# Minibinder mutations against limonene-1,2-epoxide hydrolase

The target is limonene-1,2-epoxide hydrolase from Actinomycetes.

Target sequence: MSAEIEVVHRFLGRLQEMDAAGAVDLCADDVIYQNVPLPAARGRKAVRRQLRAMTRLGTGFEVEMVNIAANGPVVLTERVDVLRRKNFSMEFWVCGTFEVRDGKIVLWRDYFDWPTFLASGVRGAGRAAMGAVARRRAAR

Starting minibinder sequence: SKLERLQQAFNFPSIVKLFALVADLLSAKSPDYFRKTAKLIERVLKRMFGGGDDDEQEEEEEAAEELAEEEQ

Co-folded model of the target and the binder:
């Protein structure tokens, strides 16, 4: 396993522990974070803001690594990511490109199918609502 | 600039937060929780489409976290 792949695993691992500060410690000063086609966050300050927002969003972030490969400093990933908050969860299939320089992340750029992602959000909200109905019925 | 603020306000965490807050709204156990959640959703939408800053977004995140704890 390449040193670059190890950095990516560590970075995503810290996010799964809800440790945004620890994840930012693995980022270079000139890091770029983007969920295409949204505007990129550039620099550690902007990226810290986004990663902190994600880890404070809820109680969980999970990554299932489907495939990972390195081409020099570039690490290509295929993942299923899960975002959680209380009774809400959504999962999405995502391919992401990382670039690692001197043991630090300089790029994290994710690509996913937006209609599928949005449908997952709708399904997640629906599942949360149905769970609430079931709990109210059980409490009778 | 105004354009830069709009671009920063419309970001990935905010989109996911709206889904999560809508789920909270649909799952609300009390009228008071429903009202607080609805107001927070409105606040997030106003910031996202009005170009609000990072401080406003952080306050929203804090409020969402407090609401999650309150319902438990």
């Amino acid at each position: 396993m390449s040193a670059e792949i190890e950095v990516v695993h560590r970075f995503l691992g810290r996010l799964q522990e809800m440790d945004a500060a620890g994840a930012v410690d693995l980022c270079a000063d000139d890091v770029i974070y983007q969920n295409v086609p949204l505007p990129a966050a550039r620099g550690r300050k902007a990226v810290r803001r986004q990663l902190r927002a994600m880890t404070r969003l809820g109680t969980g972030f999970e990554v299932e690594m489907v495939n990972i490969a390195a081409n020099g400093p570039v690490v290509l990933t295929e993942r299923v990511d899960v975002l959680r908050r209380k009774n809400f969860s959504m999962e999405f299939w995502v391919c992401g490109t990382f670039e690692v320089r001197d043991g630090k992340i300089v790029l994290w750029r994710d690509y996913f199918d937006w209609p599928t992602f949005l449908a997952s959000g709708v399904r997640g909200a629906g599942r949360a609502a149905m769970g609430a109905v079931a709990r109210r019925r059980a409490a009778r | 600039s105004k354009l830069e603020r709009l671009q920063q306000a419309f970001n990935f965490p905010s989109i996911v937060k709206l889904f999560a807050l809508v789920a909270d709204l649909l799952s609300a156990k009390s009228p008071d929780y429903f009202r607080k959640t609805a107001k927070l959703i409105e606040r997030v939408l106003k910031r996202m489409f009005g170009g609000g800053d990072d401080d406003e977004q952080e306050e929203e995140e804090e409020a969402a976290e407090e609401l999650a704890e309150e319902e438990q």

Every structure here, and every verdict on whether binding rises, falls or holds, is computed rather than measured.

## Variant 1

Q: Would the p.Asn11Thr variant be preferred over the starting design for engaging the target?

A: Yes, it is predicted to bind better, and it becomes the parent, the design on which further mutations are made. Binder position 11 lies in the loop before helix 2, where Asn and Thr alike only graze the target's Leu38 and Gln50. Next door, binder Phe12 gains target Phe92 and loses target Met54. The contacts offer no clear explanation, though Thr may subtly reposition the start of the helix.

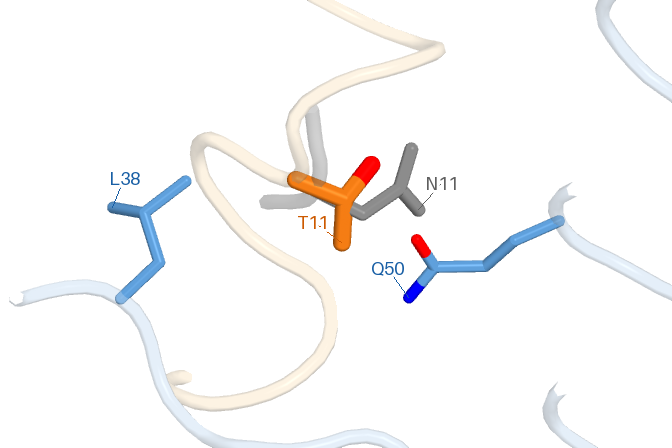
The p.Asn11Thr site near target Leu38 and Gln50, with the old side chain gray, the new one orange and target residues blue. The close-ups each come from a single predicted structure, whose polar contacts are dashed; the text goes by what most predictions agree on, which may be fewer bonds.

## Variant 2

Q: Would p.Lys17Met bind the target better or worse than the parent?

A: Worse, by prediction. In binder helix 2, Lys17 rests against the target's Ala53 and Leu57, while Met reaches only Leu57. The carbon stem of Lys already supplies nonpolar contact, so removing its charge may bring little benefit.

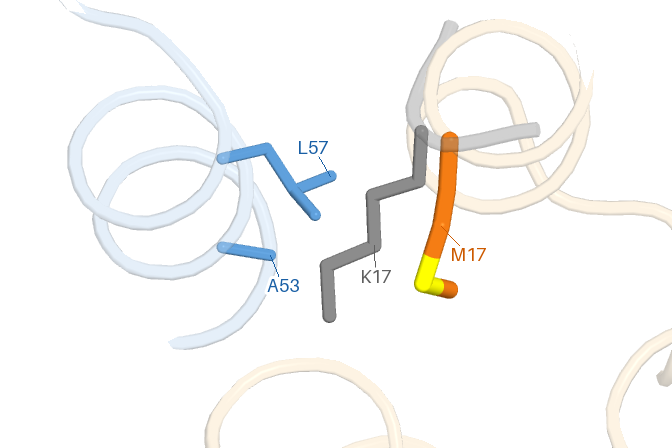
The p.Lys17Met site with target Ala53 and Leu57.

## Variant 3

Q: Is p.Phe19Arg expected to be beneficial, detrimental or neutral?

A: Strongly detrimental in the prediction. Binder Phe19, in helix 2, lies against the target's Phe88, Leu118, Gly121 and Val122. With Arg, no reliable bound arrangement emerges. This nonpolar patch probably cannot compensate for burying a charge.

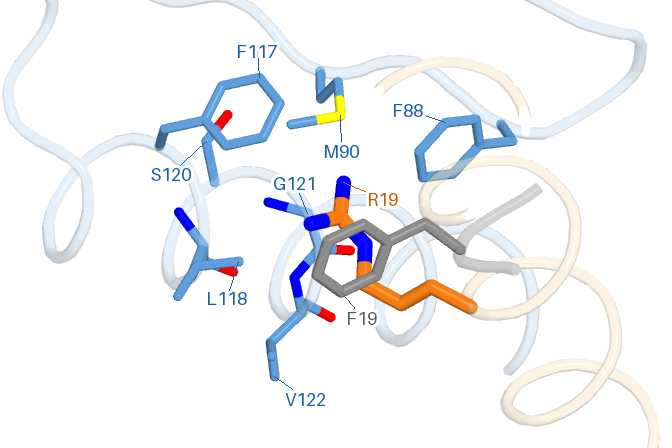
The p.Phe19Arg variant laid onto the parent's pose, with target Phe88, Leu118, Gly121 and Val122.

## Variant 4

Q: Claim: p.Phe19Tyr with p.Glu65Gln makes a better predicted binder than the parent. Agree or disagree?

A: Disagree; modelled binding is far worse. Binder Tyr19 keeps the contacts of Phe and adds a hydrogen bond to the backbone of target Leu118. In binder helix 4, Gln65 gives up the salt bridge and backbone hydrogen bond that Glu made with target Arg56. A hydroxyl in oily surroundings, the lost charge pair, or both could be responsible.

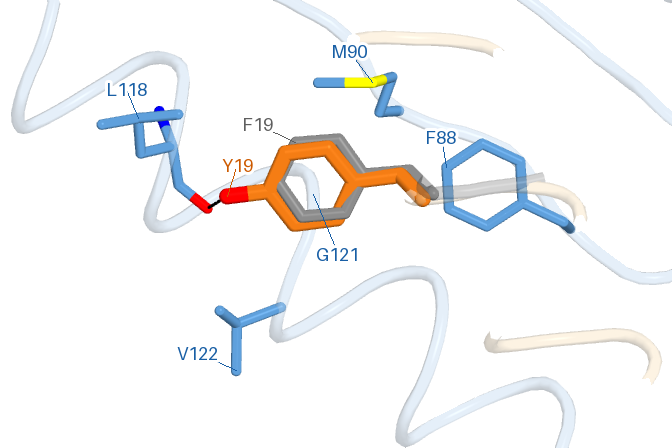
The p.Phe19Tyr site with target Phe88, Leu118, Gly121 and Val122.

## Variant 5

Q: How is the favourability of binding affected by p.Phe19Leu, p.Phe34Arg, p.Gly50Leu and p.Ala68Leu together?

A: It is predicted to go up, and this variant becomes the parent. Binder Leu19 stays nonpolar but settles against the target's Met90 and Gly121. In helix 4, Leu68 trades Ala's contact with target Leu57 for Thr59, Arg85 and Lys86, whose carbon atoms offer a larger side chain somewhere to rest. Binder positions 34 and 50, in helix 3, have no lasting target contact before or after. Broader packing at 68 may help, but no single mutation can be credited.

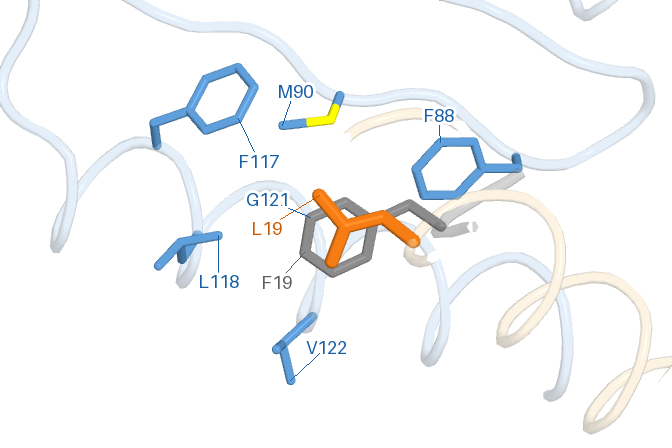
The p.Phe19Leu site with target Phe88, Met90, Leu118 and Gly121.

## Variant 6

Q: Would p.Ala28Val be preferred over the parent for engaging the target?

A: No, the parent is predicted to bind far better. Binder Ala28, in the loop after helix 2, brushes target Arg136, and Val makes no stable contact. So small a contact change hardly explains the drop; perhaps a branched side chain suits the turn poorly.

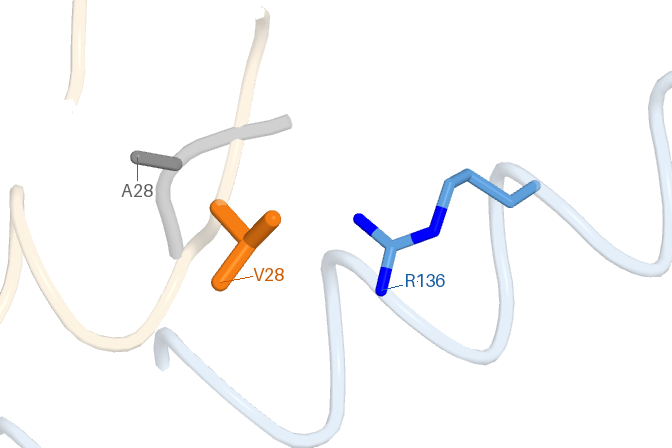
The p.Ala28Val site with target Arg136.

## Variant 7

Q: Would p.Ala64Gly bind better or worse than the parent?

A: Its computed binding is worse. The backbone of binder Ala64, in helix 4, hydrogen-bonds to target Arg85, which Gly only skims. Binder Phe12, Val16 and Ala20 each lose a contact too. Gly has the same backbone bonding groups, so its flexibility may be loosening the helix that positions them.

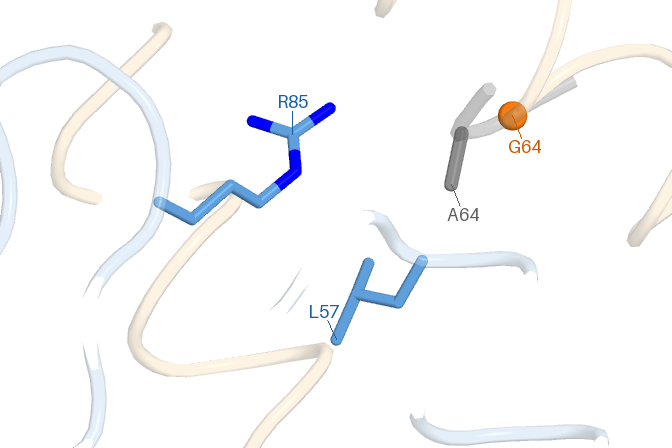
The p.Ala64Gly site with target Leu57 and Arg85.

## Variant 8

Q: Which label fits the combination p.Lys17Met, p.Leu26Met, p.Ala64Glu and p.Leu67Glu: beneficial, detrimental or neutral?

A: Detrimental, with a large predicted loss. In binder helix 2, Met17 keeps target Leu57, and Met26 sits more firmly than Leu on target Ala125 and Ala129. In helix 4, however, Glu64 and Glu67 lose the backbone hydrogen bonds to target Arg85 and Lys86. New salt bridges form elsewhere, to target Arg49 and Arg56, suggesting that the helix shifts. Adding acids near basic residues does not guarantee that they pair.

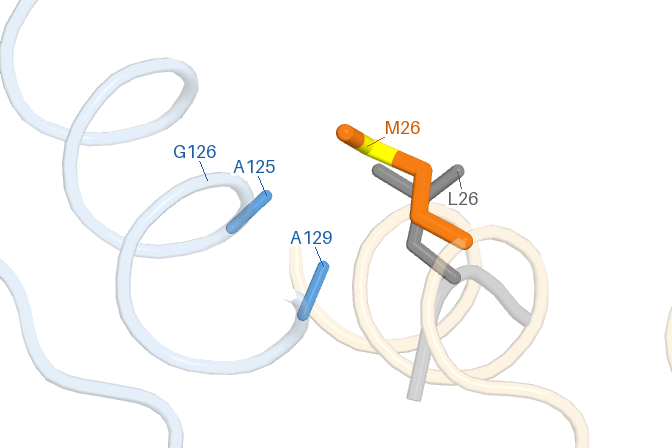
The p.Leu26Met site with target Ala125, Gly126 and Ala129.

## Variant 9

Q: Claim: p.Phe10Leu, p.Leu21Tyr, p.Ala23Ile and p.Lys29Glu together improve predicted binding. Agree or disagree?

A: Disagree; the prediction is far worse, with no trustworthy placement of the binder. In the parent, loop residues Phe10 and Lys29 lean on target Leu38 and Arg136 respectively. In helix 2, Leu21 grazes target Arg85, and Ala23 fits against target Phe88 and Ala125. Ile may be too bulky for that spot, although the four effects cannot be separated.

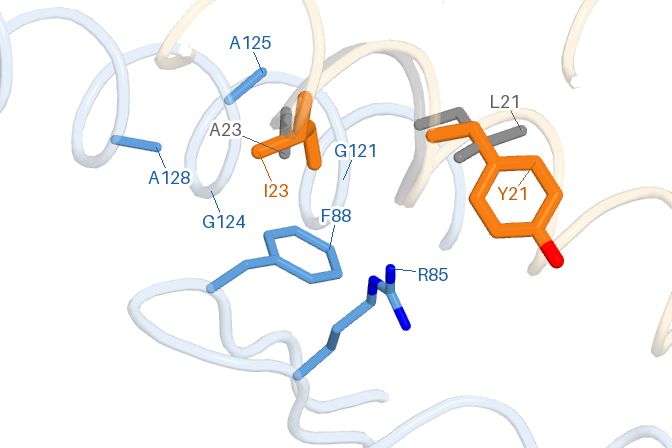
The p.Ala23Ile and p.Leu21Tyr sites with target Arg85, Phe88 and Ala125.

## Variant 10

Q: What happens to the favourability of binding with p.Gln57Glu and p.Glu61Asn?

A: It rises in the prediction, and this variant becomes the parent. Both sites lie in binder helix 4. Gln57 brushed target Arg49 and Ala53, and Glu brushes only Arg49. Asn61 surrenders Glu's salt bridges to target Arg52 and Arg56, staying in light contact with Ala53 and Arg56. These contacts do not explain the gain, though exposed salt bridges often contribute little because water competes for the charges.

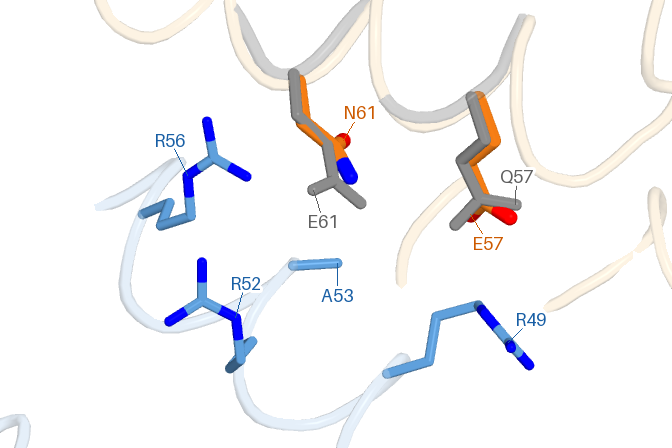
The p.Glu61Asn and p.Gln57Glu sites with target Arg49, Arg52, Ala53 and Arg56.

## Variant 11

Q: Would a variant with p.Tyr33Phe, p.Glu58Pro, p.Asn61Asp and p.Glu62Met be preferred over the parent?

A: No, it is expected to bind far worse. In binder helix 3, Phe33 lacks the hydroxyl of Tyr, and the hydrogen bond to target Lys86 disappears. In helix 4, Pro58 loses the salt bridge to target Arg56, Met62 loses a glancing contact with it, and Asp61 merely grazes it. The missing polar links may add to distortion of the helix by Pro.

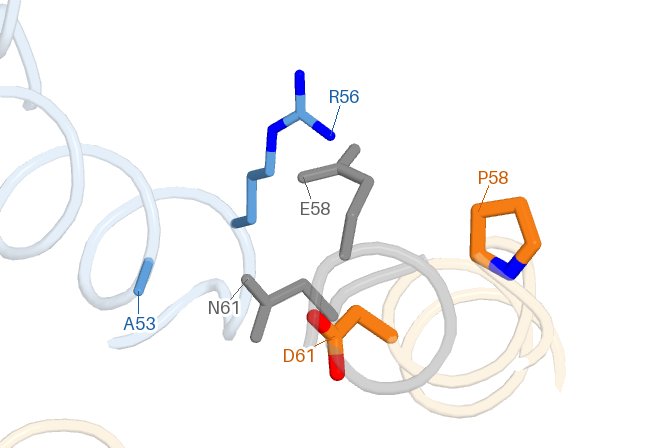
The p.Asn61Asp and p.Glu58Pro sites with target Ala53 and Arg56.

## Variant 12

Q: Would p.Val16Ala, p.Ala20Pro, p.Glu58Ser and p.Leu68Met together bind better or worse than the parent?

A: Much worse, as modelled. Binder Val16 nestles among target Met54, Leu57 and Leu83, whereas Ala scarcely reaches Leu83 and Phe117. Binder Pro20 keeps target Arg85 and Phe88 but loses Leu57. Ser58 drops the salt bridge to target Arg56, and Met68 exchanges target Thr59 for Gly58. Thinner packing and a proline within helix 2 are plausible causes, though neither is isolated.

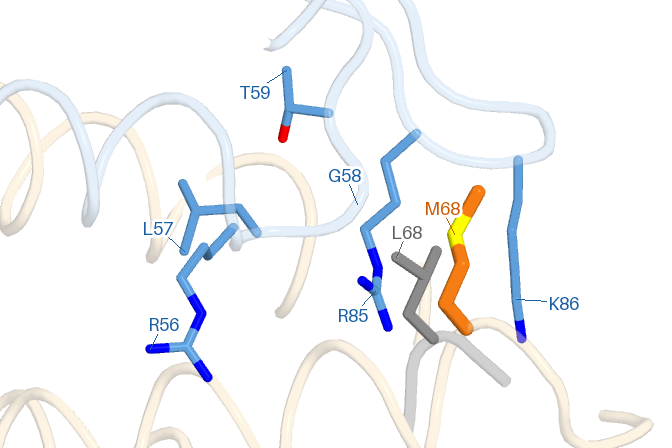
The p.Leu68Met site with target Gly58, Thr59, Arg85 and Lys86.

## Variant 13

Q: Choose one label for p.Phe10Gln, p.Phe12Trp, p.Ile15Val and p.Lys17Glu combined: beneficial, detrimental or neutral.

A: Detrimental, and heavily so in the prediction, which yields no dependable complex. The parent's Phe12, early in helix 2, occupies a pocket of target Asn35, Met54, Leu83, Phe112 and Phe117. Binder Phe10, Ile15 and Lys17 cover target Leu38, Trp114 and Leu57 respectively. Trp may overfill the pocket, while the other mutations may weaken the nonpolar contacts around it.

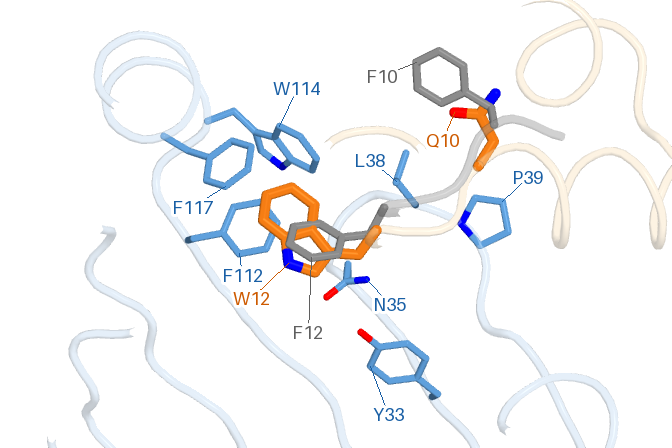
The p.Phe12Trp and p.Phe10Gln sites with target Asn35, Leu38, Phe112 and Phe117.

## Variant 14

Q: Claim: p.Phe12Ile, p.Lys17Arg, p.Glu58Asn and p.Glu70Arg give a better predicted binder. Agree or disagree?

A: Disagree; it fares far worse, and its position on the target is uncertain. Ile may fill the pocket less well than the flat ring of binder Phe12. The parent's Lys17 touches target Leu57, its Glu58 pairs with target Arg56, and the backbone of its loop residue Glu70 bonds to target Lys86. Removing two acids could also be costly beside this basic surface.

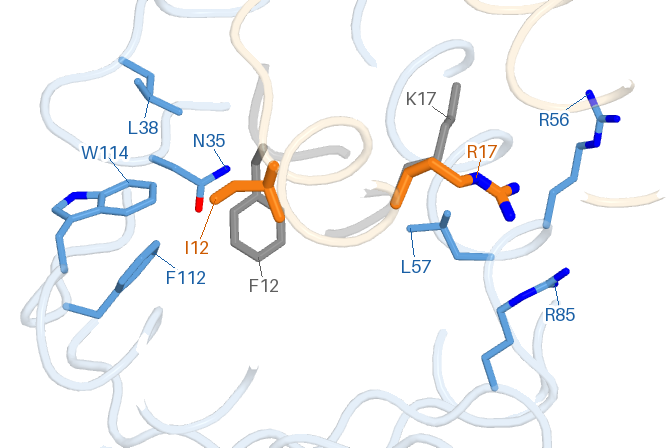
The p.Phe12Ile and p.Lys17Arg sites with target Asn35, Leu57 and Phe112.

## Variant 15

Q: How does p.Ala28Val affect the favourability of binding in the present parent?

A: It is computed to go down, though less sharply than in variant 6. The binder loop again loses its faint touch on target Arg136. The same direction in two backgrounds supports a preference for Ala, without revealing the cause.

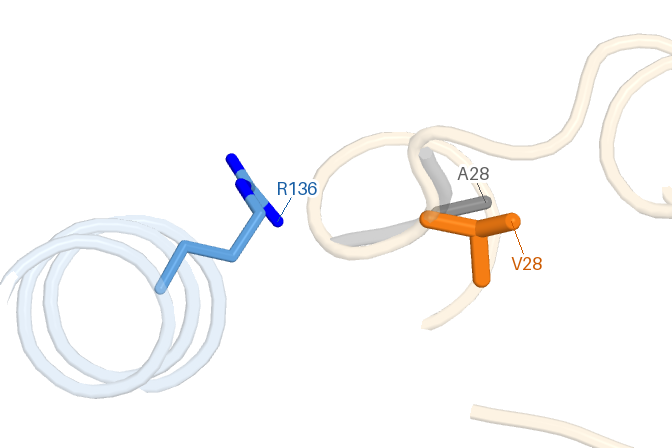
The p.Ala28Val site beside target Arg136.

## Variant 16

Q: Would p.Gln8Lys be preferred over the parent?

A: No; predicted binding is about equal, so the parent stays. Neither Gln nor Lys at this site in binder helix 1 holds a contact with the target, which probably explains why the added charge is tolerated.

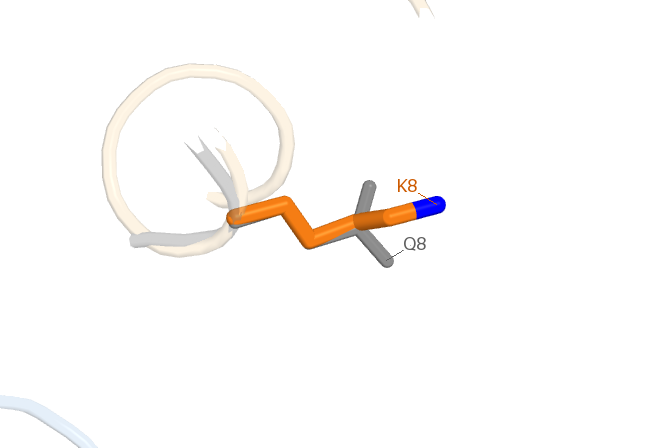
The p.Gln8Lys site, with no target residue close enough to be drawn.

## Variant 17

Q: Would p.Ala28Leu bind better or worse than the parent?

A: Far worse, according to the prediction. Binder Leu28 makes more contact than Ala, lying against target Val133 and Arg136 and forming a backbone hydrogen bond to Arg136. But neighbouring binder Ser27 loses its hydrogen bonds to target Ala128, Ala129 and Arg136. As with Val, extra bulk may disturb the turn at the end of helix 2.

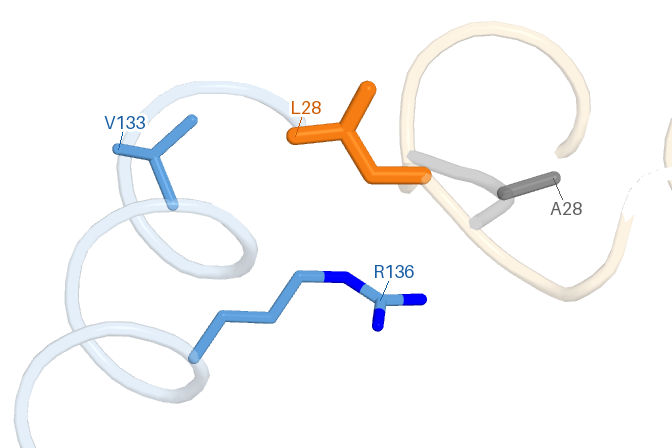
The p.Ala28Leu site with target Val133 and Arg136.

## Variant 18

Q: Is p.Gln7Glu with p.Ala28Val beneficial, detrimental or neutral?

A: It is predicted to be detrimental. In binder helix 1, Glu7 rests on target Pro39 just as Gln did. Val28 again loses touch with target Arg136, and binder Ser27 loses its hydrogen bond to target Ala129. The result resembles that of p.Ala28Val alone, so Glu7 offers no evident rescue.

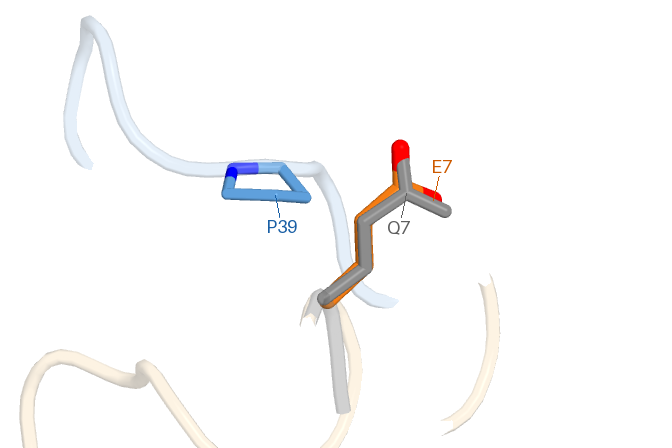
The p.Gln7Glu site with target Pro39.

## Variant 19

Q: Claim: p.Leu21Val, p.Leu26Met, p.Asp54Leu and p.Leu67Pro together improve on the parent. Agree or disagree?

A: Disagree; predicted binding is far worse, and no convincing bound structure appears. In the parent's helix 2, Leu21 only skims target Arg85, and Leu26 skims target Ala125 and Ala129. In helix 4, Asp54 forms a salt bridge with target Arg49, and the backbone of Leu67 bonds to target Lys86. Leu cannot make that salt bridge and Pro may bend the helix, but their shares of the loss are unknown.

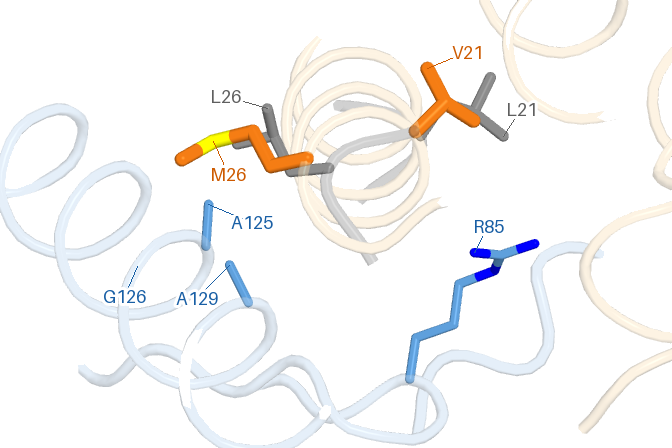
The p.Leu26Met and p.Leu21Val sites with target Arg85, Ala125 and Ala129.

## What this target wants from a binder

The best design is variant 10, which carries p.Asn11Thr, p.Phe19Leu, p.Phe34Arg, p.Gly50Leu, p.Gln57Glu, p.Glu61Asn and p.Ala68Leu. It is predicted to bind far better than the starting design, with a confidently modelled interface.

Final sequence: SKLERLQQAFTFPSIVKLLALVADLLSAKSPDYRRKTAKLIERVLKRMFLGGDDDEEEEENEAAEELLEEEQ

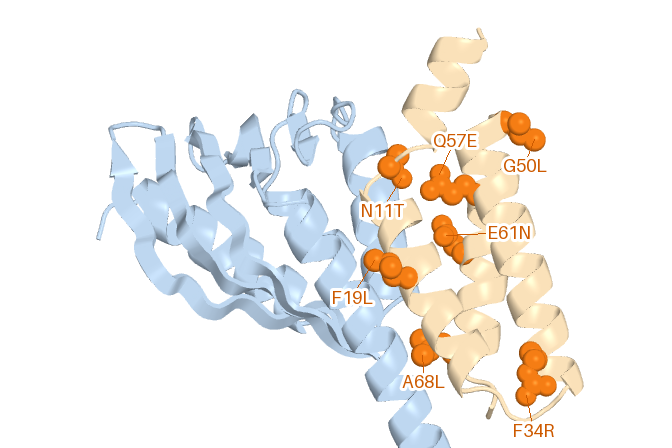
The final complex, with the target pale blue, the binder pale orange and the side chains that differ from the start as orange spheres.

The predictions favor a nonpolar face on binder helix 2. Phe12 fills the pocket around target Met54, Leu83, Phe112 and Phe117, supported by binder Phe10, Pro13, Ile15 and Val16. Position 19 takes Leu or Phe, and small Ala20 and Ala23 lie against target Phe88. Lys is preferred to Met at 17, and Thr to Asn at 11.

Around that face, the favored design meets the target's basic residues with polar partners. Binder Asp24 pairs with target Arg85, Asp54 with Arg49, and Glu58 and Glu65 with Arg56, while binder Tyr33 bonds to target Lys86. The backbone at binder positions 64, 67 and 70 holds target Arg85 and Lys86, with binder Leu68 packed alongside. Binder Ser27 anchors the end of helix 2.

Single mutations argue against Arg at binder position 19, Gly at 64, and Val or Leu at 28. Combined mutations suggest, less firmly, avoiding replacements for Phe12 and new prolines within helices. Extra contacts alone are a poor guide: variant 17 adds some and is predicted to bind far worse, while variant 10 sheds salt bridges and is favored.